The binder covers a mostly helical surface on a DUF2292 domain-containing protein from Alphaproteobacteria, where hydrophobic side chains lie among polar and charged ones. It is a nanobody, numbered sequentially along its chain. All structures and binding effects described here are computed, and none has been measured.

Target sequence: MFIVQGKPREPEGIEKATADSREEALETASDFLNRGFPFVTVVGDGRVYTVDEFAMTVINRRKHGRSVAR

Starting nanobody, the first lead: EVQLVESGGGLVQPGGSLRLSCTASGMSSIIFVMGWYRQAPGNQRELAATISREGLTLYADSVKGRFTISRDKNTVYLQMNSLKPEDTAVYYCHLGPLSRYGKLKDYWGQGTQVTVSS

Predicted structure:
């Protein structure tokens, strides 16, 4: 379970979404960034990630056998 | 339309160096990671190195200390030093994952051969 947050420049309009997988969470984070939220974070694994940090966890898990690149 | 232009492969002797480059164009403004995977004959494609927008890096254990990845906007470079015969592979530029139409997608270059042989 991951929580993706998009924070606008104004305090009003924070969006949150849940995701059941890392891939789903990264898709949602990308959507928030494309929609222009200046601040996007992913909450999971007992911590808060920037989108860059979270993207690297997806790549790293592929490296350690969660997925195999062809 | 996403386009990848790779360069820098070739034949070198053990202990030699090569520098790969890959320039991406035709994307939206967001590329989270760029890097290289490699595939030797008879093996699965494996990550060699990757780098994020802000400079976070990840290397395969087999190349740490010998390979250095760097990034300048949409161009990624792999400096390969102290090359060994086991580094022989096709190296594929990789972008992604990128979200497109609500789904993550990876983009791959056509591959460049690196051969390390006496």

## Mutant 1: position 98

What does L98V do in the binder's CDR3?

Result: Predicted affinity increases, and this mutant becomes the current lead. Neither side chain holds a steady target contact, but binder Val33 gains packing against target Ala55 and Met56. The benefit may be indirect, through the shape of the loop.

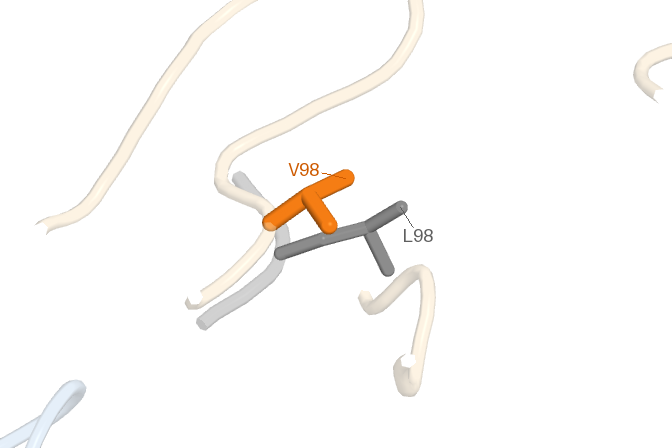
L98V, with the old side chain gray and the new one orange; target residues, blue in these close-ups, are too distant to appear here. Throughout, dashed lines are the polar contacts of just the one model drawn; the text follows the consensus of the predictions, so the two can differ.

## Mutant 2: positions 52 and 104

What follows from pairing S52F in CDR2 with L104F in CDR3?

Result: Predicted binding is weaker, so both are dropped. Ser52 hydrogen-bonds to target Asp52, while Leu104 lies against target Glu23, Leu26 and Glu27. The mutant has no reliable pose; either ring might crowd the interface.

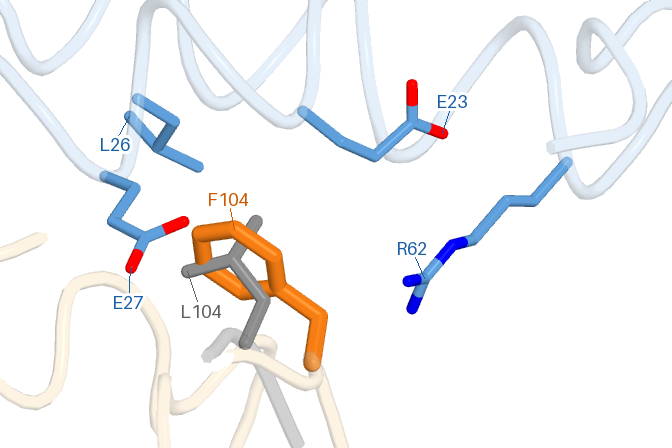
L104F with target Glu23, Leu26, Glu27 and Arg62.

## Mutant 3: position 101

Does removing a CDR3 ring with Y101G matter?

Result: Predicted affinity is about the same, and the lead stands. Neither residue steadily touches the target, so there is apparently little to lose.

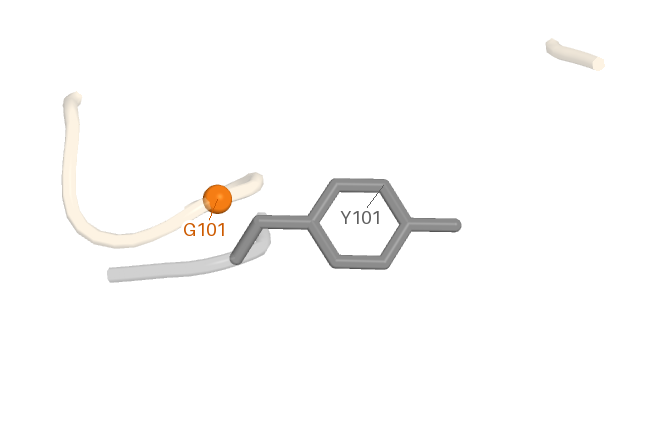
Y101G, with no target residue near enough to draw.

## Mutant 4: positions 58 and 102

How do L58N in CDR2 and G102N in CDR3 fare together?

Result: The pair is predicted to boost binding and is carried forward. Leu58 rests on target Asn60, whereas Asn58 only brushes Met56 and Asn60. Gly102 grazes target Glu27, and Asn102 also reaches Asp31. Binder Pro97 gains contact with target Val58, while binder Thr50 loses Met56. Amides may suit these polar surroundings, but neither replacement can take sole credit.

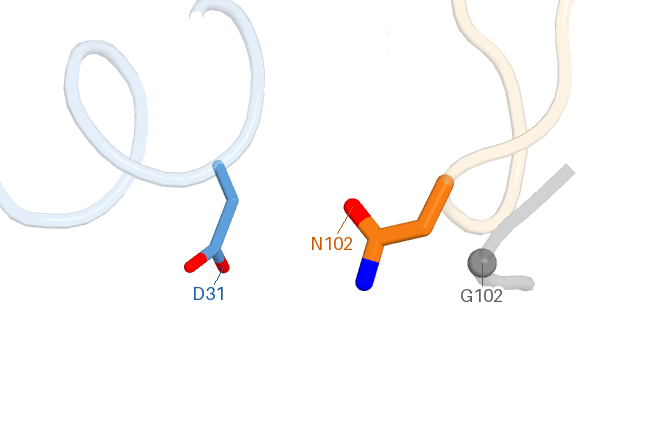
G102N beside target Asp31.

## Mutant 5: position 30

What happens when I30V trims a CDR1 side chain?

Result: Predicted affinity decreases sharply, and Ile30 stays. Valine still meets target Leu33, but hydrogen bonds from binder Arg53 to target Asp52 and from binder Ser99 to target Ser30 disappear, as does the Pro97 contact with target Val58. Isoleucine's extra carbon may help seat the whole binder.

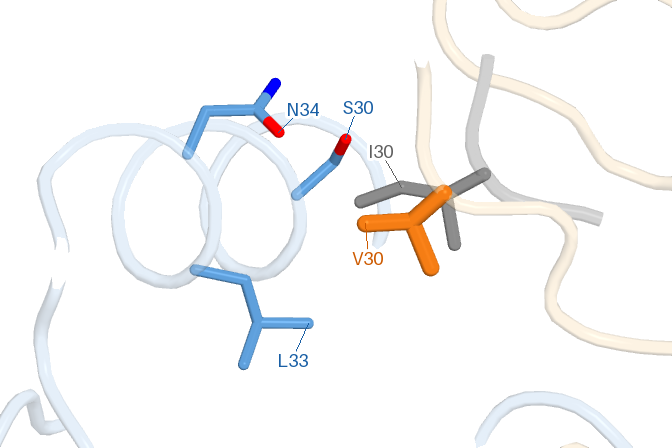
I30V with target Ser30, Leu33 and Asn34.

## Mutant 6: positions 32 and 33

What is the effect of F32H with V33A in CDR1?

Result: The mutant is far less likely to bind, by the model, and is discarded. Phe32 covers target Leu26, Ser30, Leu33, Val51 and Ala55, and Val33 covers Ala55 and Met56. No dependable pose emerges after the change. A more polar ring and a shorter side chain probably serve this hydrophobic patch poorly, though their effects cannot be separated.

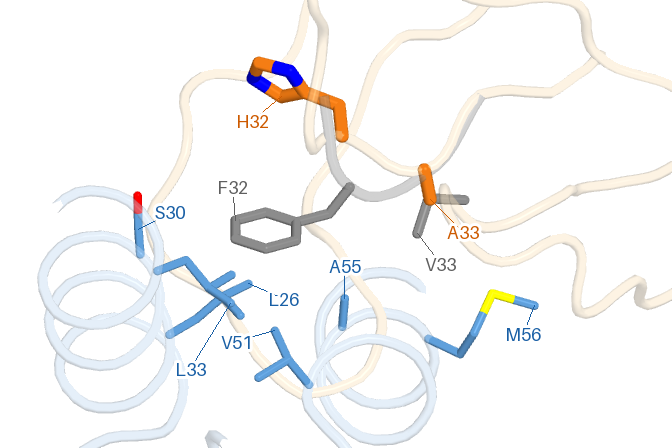
F32H and V33A laid onto the earlier pose, with target Leu26, Ser30, Leu33, Val51, Ala55 and Met56.

## Mutant 7: position 102

What does a positive charge from N102K do in CDR3?

Result: Predicted binding is weaker, so Asn102 remains. Asparagine lightly touches target Glu27 and Asp31; lysine grazes only Glu27 and forms no salt bridge. A new hydrogen bond from binder Ser99 to Glu27 does not compensate. Nearby acids evidently do not guarantee a use for lysine.

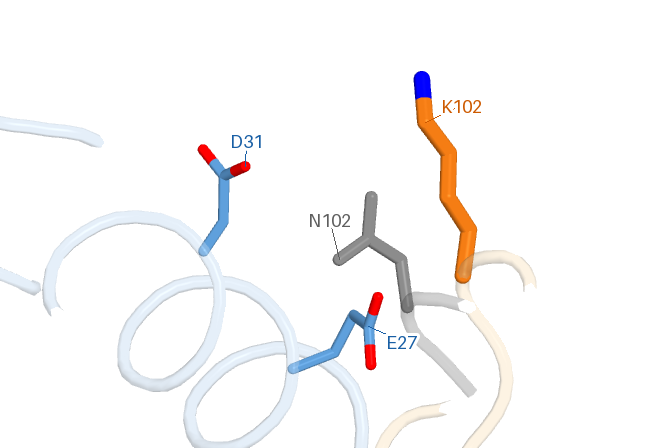
N102K with target Glu27 and Asp31.

## Mutant 8: position 52

How does the binder respond to S52G in CDR2?

Result: This replacement is predicted to diminish binding and is not kept. Serine's hydrogen bond and packing with target Asp52 give way to a faint touch. Binder Arg53 loses its salt bridge to Asp52, although binder Gly55 gains a backbone hydrogen bond there, and CDR1 contacts reshuffle. Glycine may leave the loop too loose.

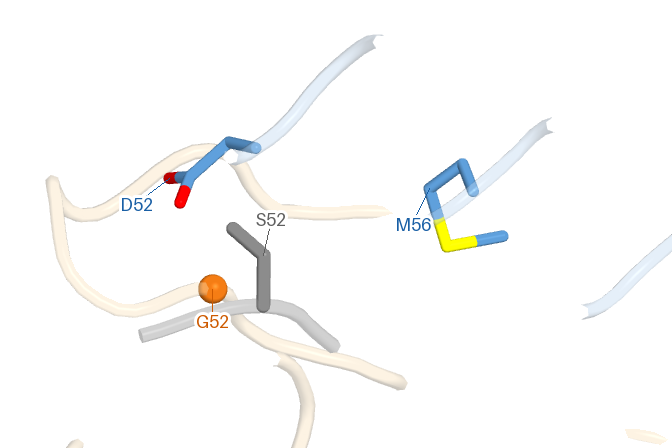
S52G with target Asp52 and Met56.

## Mutant 9: position 52

What about S52Y at the same site?

Result: Predicted affinity decreases steeply, leaving the lead unchanged. Serine fits closely against target Asp52, whereas tyrosine yields no trustworthy pose. The ring is probably too large, which could also account for mutant 2.

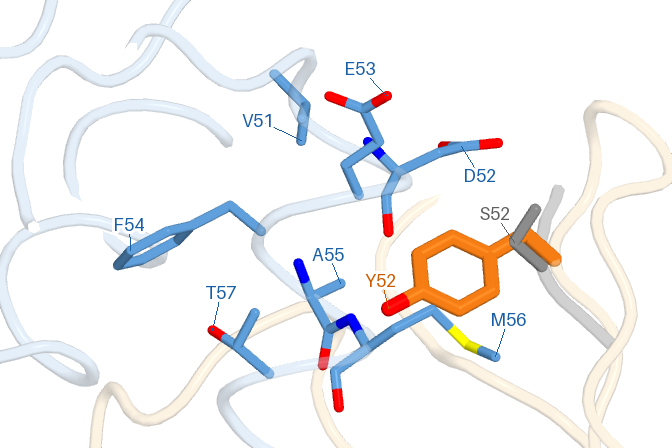
S52Y laid onto the earlier pose, with the target stretch from Val51 to Thr57.

## Mutant 10: position 52

And S52A, which removes only the hydroxyl?

Result: Predicted binding is essentially unchanged, and Ser52 is retained. Alanine still packs against target Asp52. The serine hydrogen bond and binder Arg53's salt bridge go, but binder Gly55 and Leu56 gain backbone hydrogen bonds to Asp52. Across this series, a small side chain seems to matter more than a hydroxyl.

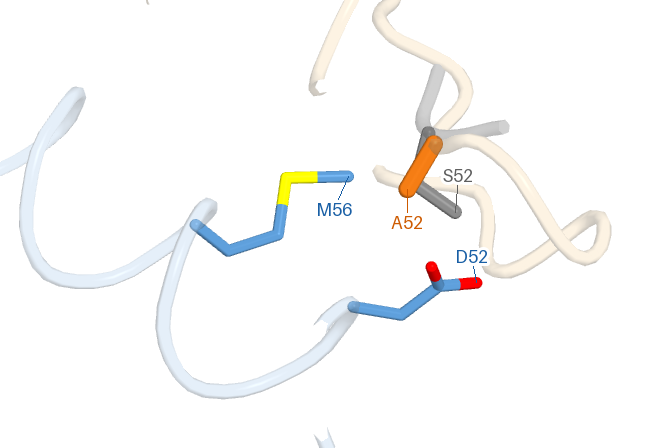
S52A with target Asp52 and Met56.

## Mutant 11: positions 32 and 99

What comes of F32Y in CDR1 plus S99N in CDR3?

Result: Predicted binding is much weaker, and neither is adopted. Phe32 sits in the hydrophobic patch and Ser99 hydrogen-bonds to target Ser30; the mutant cannot be placed with confidence. Burying tyrosine's hydroxyl may be costly, or asparagine may fit badly.

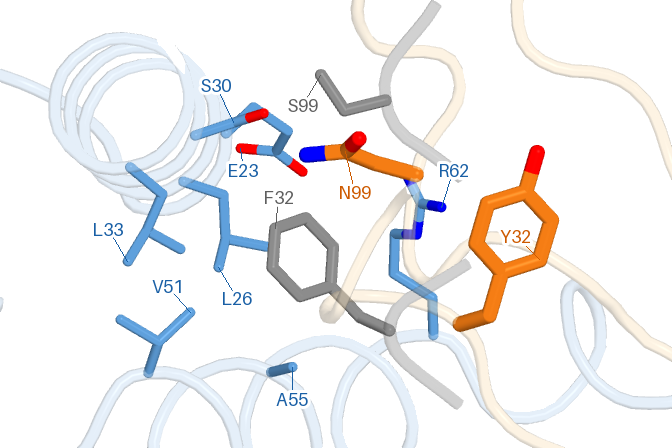
F32Y and S99N with target residues including Leu26, Ser30, Leu33 and Val51.

## Mutant 12: position 53

How does R53Y affect CDR2?

Result: By the model, the mutant is less likely to bind, so Arg53 stays. Arginine offers target Asp52 a salt bridge, packing and a backbone hydrogen bond, while tyrosine scarcely reaches it. The pose moves, and binder Ser99 loses its bond to target Ser30. Since mutant 10 tolerates losing the salt bridge, the wider disruption probably matters.

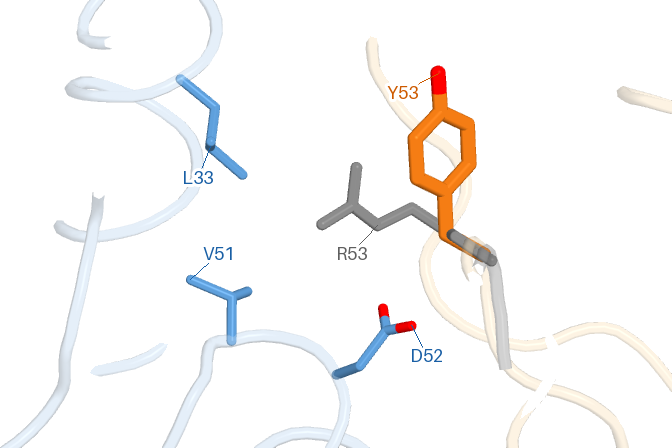
R53Y with target Leu33, Val51 and Asp52.

## Mutant 13: position 97

What does P97L do in CDR3?

Result: Predicted affinity increases greatly, making this the current lead. Proline packs against target Leu26, Val58 and Ile59, yet leucine only skims Ile59. The binder repositions, and its Ile31 takes over from Phe32 on target Leu26, Ser30 and Leu33. Releasing proline's backbone constraint may allow a better overall fit.

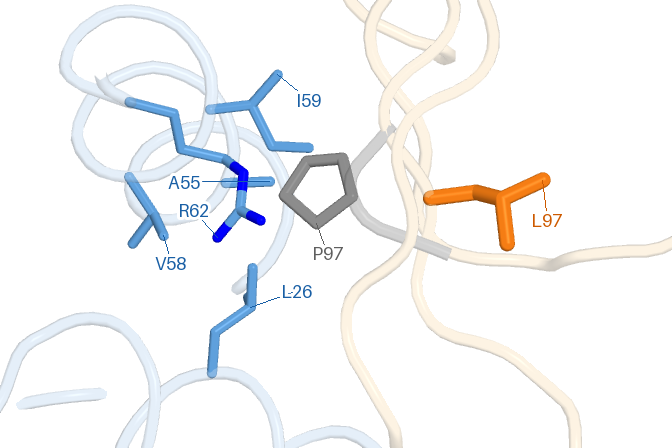
P97L with target Leu26, Ala55, Val58, Ile59 and Arg62.

## Mutant 14: position 56

What does L56R change in CDR2?

Result: Predicted affinity holds about level, and Leu56 remains. Leucine rests on target Glu53 and Met56; arginine gives up Met56 and forms salt bridges with Asp52 and Glu53. The charge pairing may merely offset the lost hydrophobic contact.

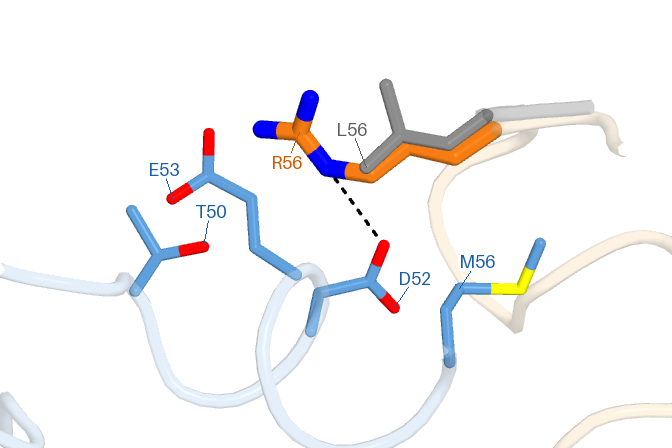
L56R with target Thr50, Asp52, Glu53 and Met56.

## Mutant 15: position 100

Does R100K in CDR3 make a difference?

Result: Predicted binding barely changes, so the lead keeps Arg100. Both residues are positive and only graze target Asn34, consistent with a peripheral role.

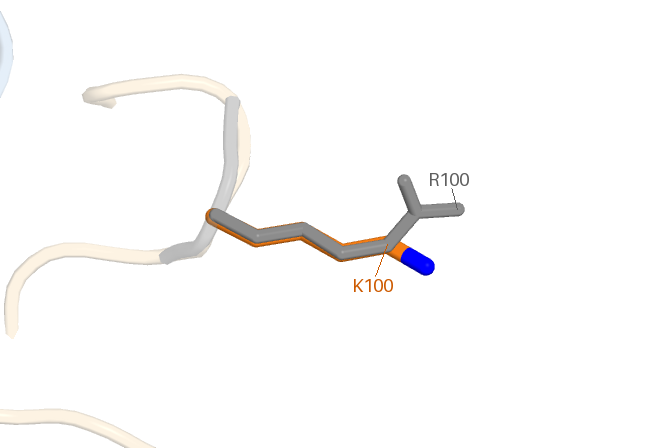
R100K, with no target residue within drawing range.

## Mutant 16: positions 98 and 102

What happens when V98L and N102G restore two original CDR3 residues?

Result: The pair is predicted to diminish binding and is set aside. In the current lead, Asn102 hydrogen-bonds to target Ser30, Asp31 and Asn34; glycine merely brushes Glu27. Leu98 keeps valine's contacts with target Leu26 and Ser30 and adds Glu27, while binder Leu104 loses its backbone bond to Glu27. The missing hydrogen bonds are a plausible cause, but leucine may contribute, as mutant 1 suggests.

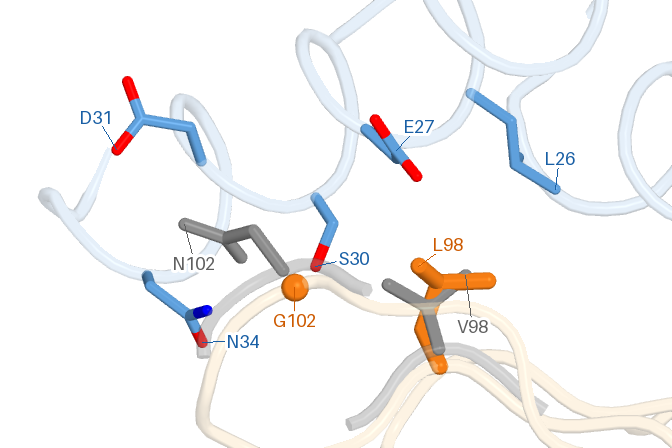
N102G and V98L with target Leu26, Glu27, Ser30, Asp31 and Asn34.

## What the target wants

The best design carries L58N, P97L, L98V and G102N. Its predicted binding is far stronger than the starting nanobody's, and its interface is modelled with confidence.

Final sequence: EVQLVESGGGLVQPGGSLRLSCTASGMSSIIFVMGWYRQAPGNQRELAATISREGLTNYADSVKGRFTISRDKNTVYLQMNSLKPEDTAVYYCHLGLVSRYNKLKDYWGQGTQVTVSS

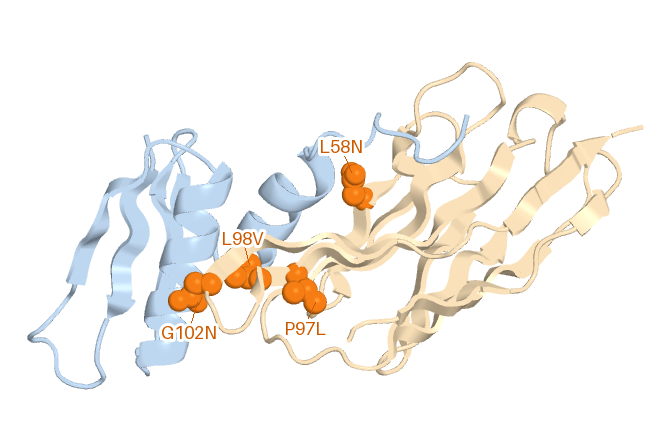
The final complex, target pale blue and binder pale orange, with side chains that differ from the start as orange spheres.

The predictions favor hydrophobic binder residues over target Leu26, Leu33, Val51, Ala55, Met56 and Ile59, supplied by Ile30, Ile31, Val33, Val98 and Leu104. They also favor leucine over proline at binder position 97, apparently for the pose it permits.

Polar contacts surround this patch. Target Asp52 suits a small side chain, serine or alanine, at binder position 52, with Arg53 alongside. Binder Asn102 hydrogen-bonds to target Ser30, Asp31 and Asn34, and binder Asp106 pairs with target Arg62. Binder positions 56, 100 and 101 tolerate the replacements tried.

In the binder, the predictions argue against shortening Ile30, glycine or aromatic rings at 52, tyrosine at 53 and lysine at 102. They also disfavor the paired changes that make position 32 more polar, though these were tried only before the pose shifted with P97L.